# Redesigning a minibinder for a DUF6429 domain-containing protein

Our target is a DUF6429 domain-containing protein from Pseudomonadota.

Target sequence: MEYDDKLIENAVLALLATFSSDKGNAWKGFDFETMNRLHEHGFISNPVNKSKSIWLTTEGLERGKQIADQLFGVRTACNPDT

Starting binder: SNLSLSSSEVEKLIEIMDKMIDKNLDIMLENIIEYFREEVGGDEKKVARLAKKIASIIEKLKKQMKEEVRAALKALQ

Here is the predicted structure of the unmutated complex.
């Protein structure tokens, strides 16, 4: 089952969206296989280029921010001493 | 504005930023691993494989962020 690849893609897309600029520019240099799949899915610009960065598409930024909010934006009470 | 910092001030800021980068990304890593555990129904062999891959990615991100922050701070000297 290739569900594992989708989980890594979601996590990476969330990281890209979290650290992207307001214009969707983000660091390149993550796992090449994952970045290529994100490009094939229409979420980022082509990672095979000479720049140190890539651009998230409108869809990629929207989806990445949605996942990032789910993973990082809502803090559960897993620290009982708060 | 041309703000100039001493070498001592820059090195202290670098140490602070390195620690903040490590802490924030380690928290994000923990959240990502819990997401994996939820999605694979507690299959710890799958969690371990996914965690190893994403931890490697996070370590590369930490290094890149630290290098860029260090360069930006050194430009203030």
């Amino acid at each position: 089952m290739e569900y594992d690849d989708k989980l890594i893609e979601n996590a990476v897309l969330a990281l890209l969206a979290t650290f992207s600029s307001d214009k969707g520019n983000a660091w390149k240099g993550f796992d090449f296989e994952t970045m290529n799949r994100l490009h094939e899915h229409g979420f980022i610009s082509n990672p095979v280029n000479k720049s140190k960065s890539i651009w998230l598409t409108t869809e990629g930024l929207e989806r990445g921010k949605q996942i990032a909010d789910q993973l990082f934006g809502v803090r559960t009470a897993c620290n009982p001493d708060t | 504005s041309n703000l100039s910092l001493s070498s001592s001030e820059v090195e202290k800021l670098i140490e602070i930023m390195d620690k903040m980068i490590d802490k924030n990304l380690d928290i994000m890593l923990e959240n990502i691993i819990e997401y994996f555990r939820e999605e694979v129904g507690g299959d710890e062999k799958k969690v371990a494989r996914l965690a190893k891959k994403i931890a490697s990615i996070i370590e590369k991100l930490k290094k890149q962020m630290k290098e860029e922050v260090r360069a930006a701070l050194k430009a203030l000297q």

Every structure here, and the effect of every substitution, is computed rather than measured.

## Round 1

We begin with K53R and K60G, and predicted affinity is essentially unchanged. In the binder's second helix, arginine 53 keeps lysine's contact with target I8 and adds a salt bridge to target D5. Binder position 60 only grazes the target either way. So a new salt bridge need not mean a net gain, and the starting design remains the running best.

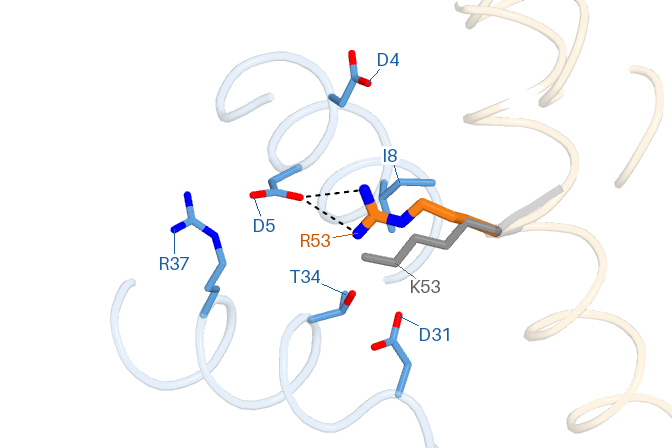
K53R, with the old side chain in gray, the new in orange, and target residues including D5 and I8 in blue. Throughout, dashed lines are the polar contacts of just the one model drawn; the text follows the consensus of the predictions, so the two can differ.

## Round 2

Next come F36W and E39M, which are predicted to impair binding severely. In the first helix, binder F36 rests against target L7, I8 and A11, while binder E39 hydrogen-bonds to target Y3. Tryptophan may be too bulky, and methionine gives up the carboxylate, but the variant cannot be placed reliably enough to check. We keep neither.

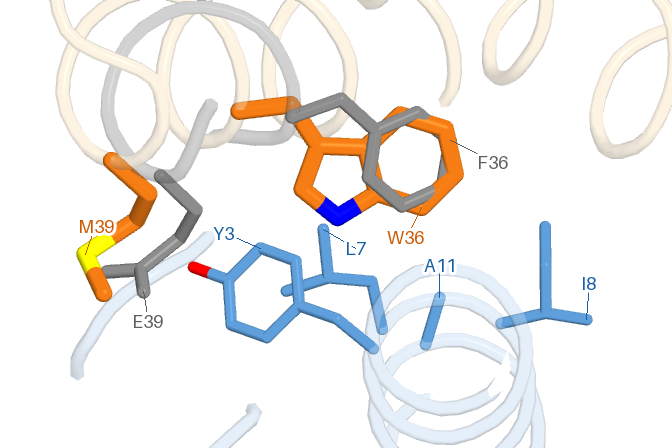
F36W and E39M beside target Y3, L7, I8 and A11.

## Round 3

With M28A, K53R and E67A, predicted affinity is lower. The binder's first-helix M28 reaches target L15, T18, F19 and F72; alanine reaches only F72. The salt bridge to target D5 reappears, and binder position 67 has no lasting contact. Lost hydrophobic packing is the likeliest cost, and we discard the set.

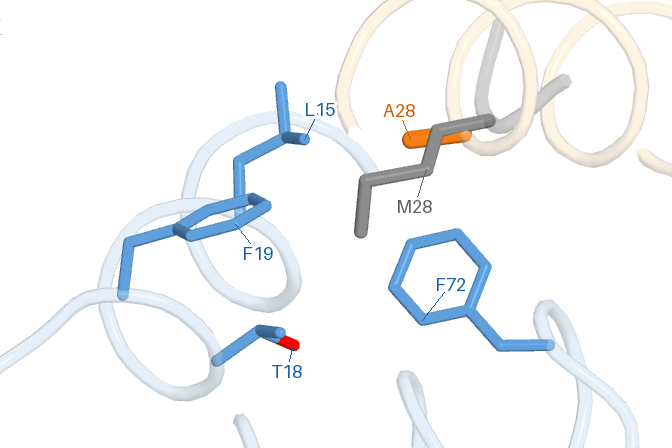
M28A with target L15, T18, F19 and F72.

## Round 4

Now take Y35A, R49K and E68R: this variant is predicted to bind far more weakly. In the running best, Y35 lies against target L7, N10 and L71 and hydrogen-bonds to N10. On the binder's second helix, E68 hydrogen-bonds to target W27, and R49 skims target D4. Removing the ring or reversing a charge could each hurt, but no dependable complex emerges, so we move on without them.

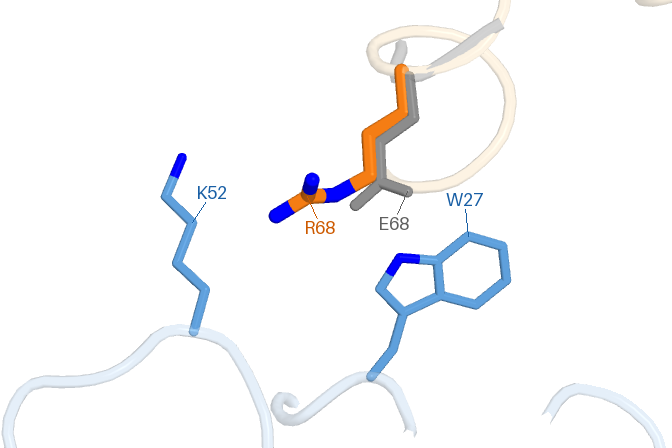
E68R near target W27 and K52, with the variant laid onto the earlier design's pose.

## Round 5

What about Y35N and E68Q? Predicted affinity is again much lower, and the binder's placement is again uncertain. Both amides can form hydrogen bonds, but asparagine lacks tyrosine's reach and broad face. This round and the previous one suggest that binder Y35 matters, although both also change position 68. The running best stands.

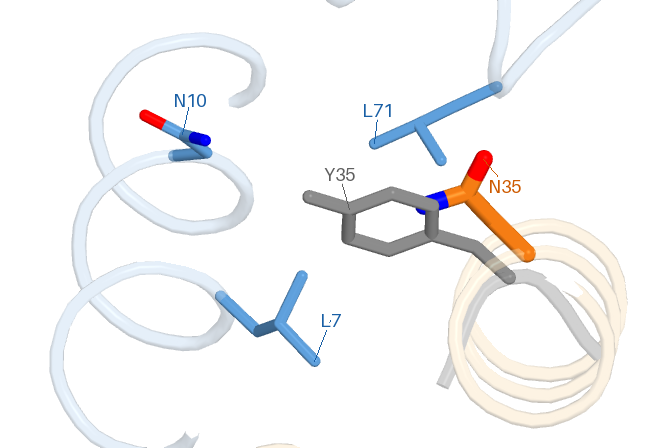
Y35N alongside target L7, N10 and L71.

## Round 6

The pair M28L and I33V is predicted to impair binding. Leucine 28 holds on to target F19 and F72 but loses L15 and T18, while binder position 33 has no persistent contact before or after. The cost could lie in the smaller footprint or within the binder itself; we cannot separate the two, and neither substitution is kept.

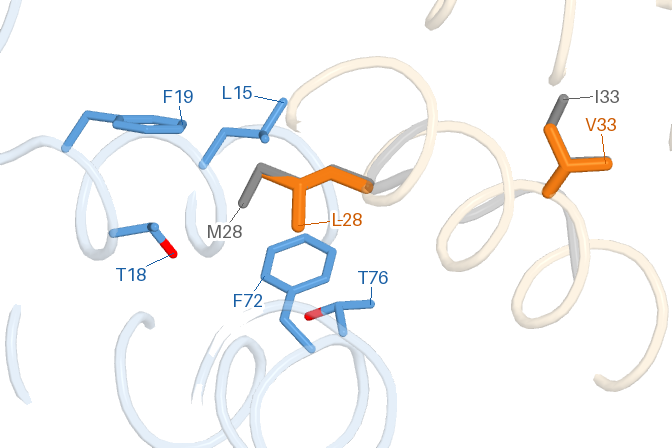
M28L and I33V, shown with target L15, T18, F19 and F72.

## Round 7

Combining M28W, N31Q and I32V makes predicted affinity far lower. All three original residues touch target F72; binder N31 also hydrogen-bonds to the backbone of target L71, and binder I32 meets target A11 and L15. Resizing these neighbours together may spoil their shared fit, though there is no trustworthy structure to inspect. We drop them.

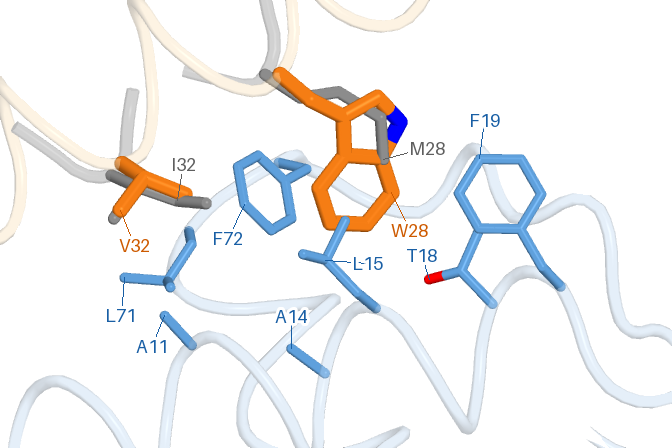
M28W and I32V facing target A11, L15, F19 and F72.

## Round 8

Here we have I32F, K53E and Q64I, and the design is predicted to bind more weakly. Phenylalanine 32 adds contact with target L71, but binder N31 loses its hydrogen bond there, and binder Y35 loses its packing against target N10. Perhaps the ring crowds its neighbours. The other new side chains still meet target I8 and W27, though glutamate may suit the acidic surroundings poorly. Nothing carries forward.

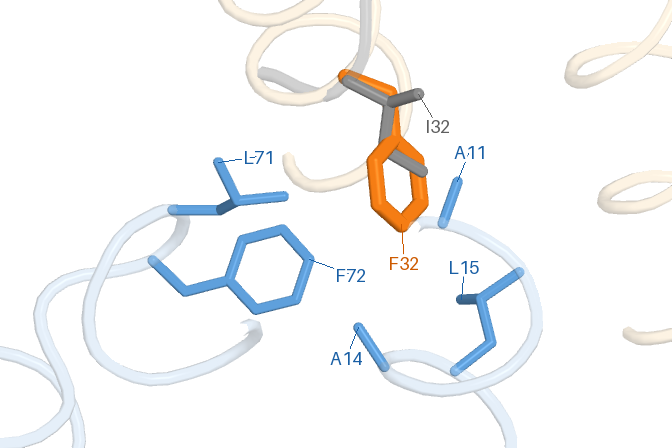
I32F among target A11, L15, L71 and F72.

## Round 9

M28I, L61D and M65F together are predicted to impair binding greatly. Consider binder L61, which sits against target F19, W27 and F30, with binder M65 sharing F19 and W27. Burying aspartate's charge among those rings is probably costly. With three substitutions and no reliable placement, that remains an inference, and we stay with the starting design.

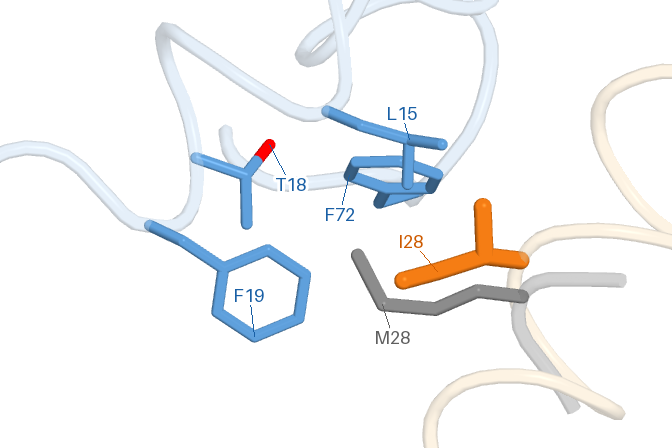
M28I next to target L15, T18, F19 and F72.

## Round 10

With N31R and K53R, predicted affinity is higher. Arginine 31 preserves the hydrogen bond to target L71's backbone and the contact with target F72, despite approaching the positive target R75. Arginine 53 bridges to target D5, and binder L50 picks up target L7, while binder M65 and E68 let go of target W27.

Since K53R brought no gain alongside K60G, N31R or the pairing may be responsible, but the contacts don't show why. Both go into the new running best.

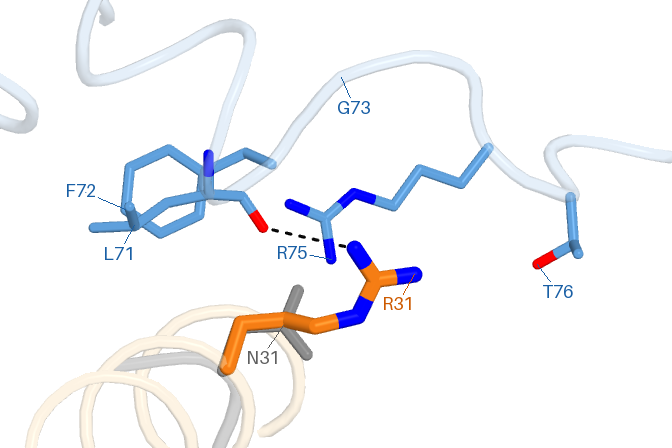
N31R near target L71, F72 and R75.

## Round 11

On that background, E39F, R53Y and Q64V give much lower predicted affinity. Each removes a polar link to the target: the hydrogen bond to Y3, the salt bridge to D5 and the hydrogen bond to W27, respectively. Tyrosine 53 finds a hydrogen bond to target T34, apparently too little compensation. We keep the running best.

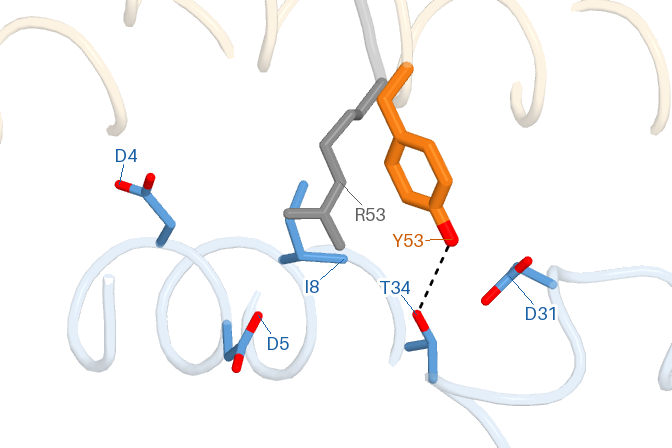
R53Y with target D5, I8, D31 and T34.

## Round 12

We turn to M28N, I32M and E39W, a variant predicted to bind much more weakly. Asparagine 28 retains only target F72, while methionine 32 keeps isoleucine's partners. Tryptophan 39 still touches target L7, but its hydrogen bond with target Y3 now involves backbone. Binder R31 also loses its bond to target L71, suggesting a poorer fit along the first helix. None is retained.

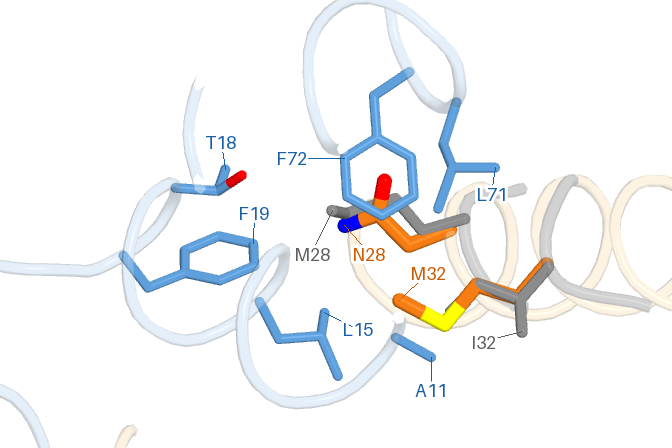
I32M and M28N opposite target A11, L15, F19 and F72.

## Round 13

S4H, M28E and E68D are predicted to impair binding sharply. Binder position 4, in a loop, makes no stable contact, and aspartate 68 actually restores a hydrogen bond to target W27. Suspicion therefore falls on glutamate 28, which loses target T18 and sets a charge against target F19 and F72. We leave these behind.

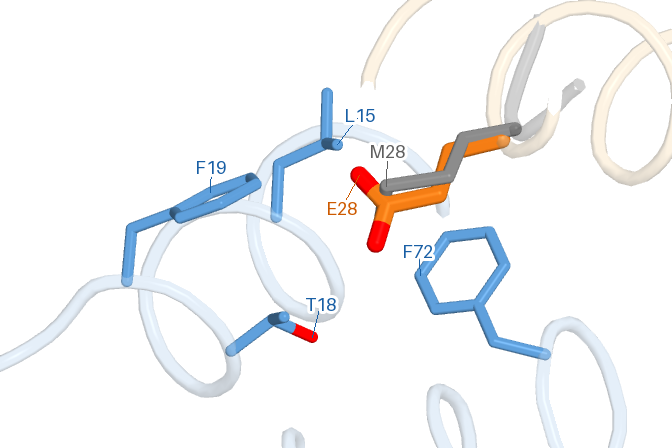
M28E beside target L15, T18, F19 and F72.

## Round 14

Now take M20R, M28L and I57N: this design is predicted to bind far more tightly. In the second helix, asparagine 57 stays against target F30 and replaces packing on target D31 with a hydrogen bond to its backbone. Leucine 28 keeps target F19 and F72 but loses T18, and binder position 20 has no consistent contact.

Satisfying a polar backbone group is an attractive explanation, especially as M28L accompanied a loss in round 6, but no substitution is isolated. All three enter the running best.

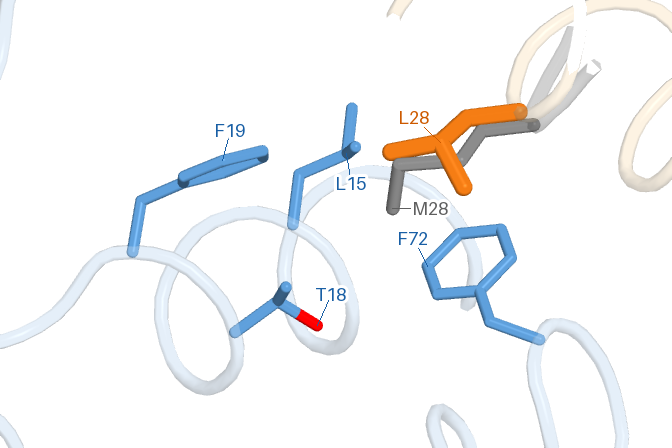
M28L alongside target L15, T18, F19 and F72.

## Round 15

After I32Q and M65F, predicted affinity is far lower. Binder I32 occupies a nonpolar patch formed by target A11, L15 and F72, where glutamine's amide would probably lack partners. Phenylalanine 65 might also fit against target F19 less well than methionine; it appeared in round 9 too. The modelled complex is too uncertain to decide, and both are dropped.

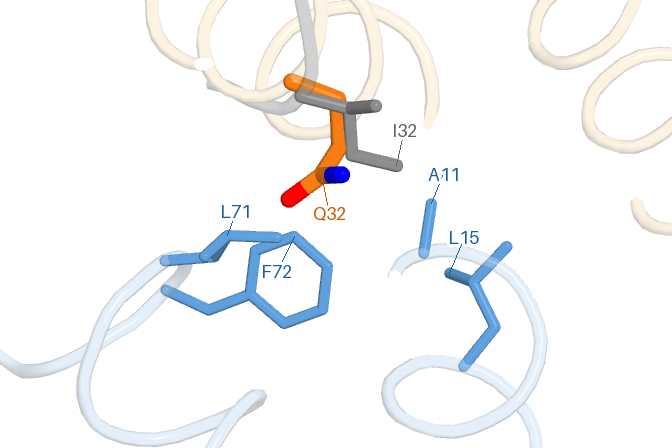
I32Q near target A11, L15, L71 and F72, with the variant laid onto the earlier design's pose.

## Round 16

The combination of R53V, K60Y and Q64I is predicted to impair binding substantially. Valine 53 still touches target I8 but cannot bridge to target D5, and isoleucine 64 loses both the hydrogen bond and the packing with target W27. Tyrosine 60 settles against target G29, seemingly without repaying those losses. The running best is unchanged.

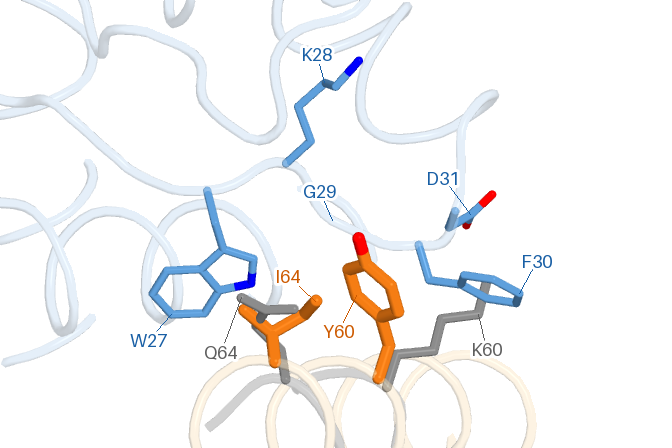
K60Y and Q64I with target W27, G29, F30 and D31.

## What this target wants from a binder

The best design overall comes from round 14. It carries M20R, M28L, N31R, K53R and I57N, and its predicted affinity is far higher than the starting design's.

Final binder: SNLSLSSSEVEKLIEIMDKRIDKNLDILLERIIEYFREEVGGDEKKVARLAKRIASNIEKLKKQMKEEVRAALKALQ

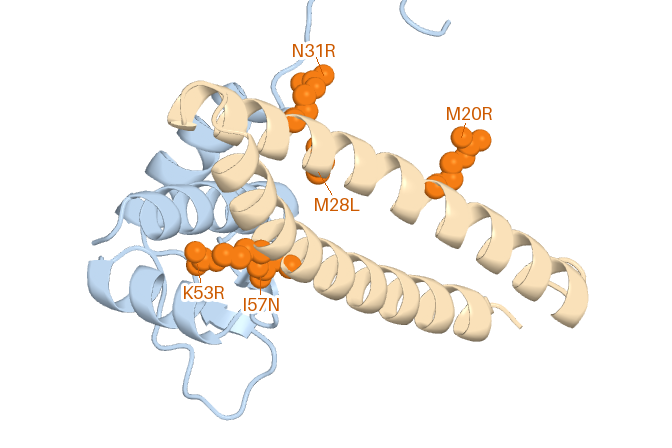
The whole final complex, with the target in pale blue, the binder in pale orange, and side chains that differ from the start as orange spheres.

So what do the predictions favor? First, a hydrophobic face spread over two helices. On the first, binder L25, L28, I32 and F36 cover target F19, F72, L15, A11, I8 and L7, while binder Y35 supplies both a ring and a hydrogen bond to target N10. On the second, binder L50, I54, I58, L61 and M65 extend that face, with L61 against the target's aromatic F19, W27 and F30.

Second, they favor well-placed polar partners around that face. Binder R49 and R53 pair with target D4 and D5; binder E39 and Q64 hydrogen-bond to target Y3 and W27; and binder R31 and N57 reach the target backbone at L71 and D31.

Because substitutions came in groups, the warnings are inferences. The predictions argue against tiny, polar or charged residues at binder position 28, polarity at 32, charge at 61, and losing the ring at 35. They also discourage larger aromatics at 28, 32, 36 and 65, and trading the polar links at 39, 53 and 64 for hydrophobic side chains.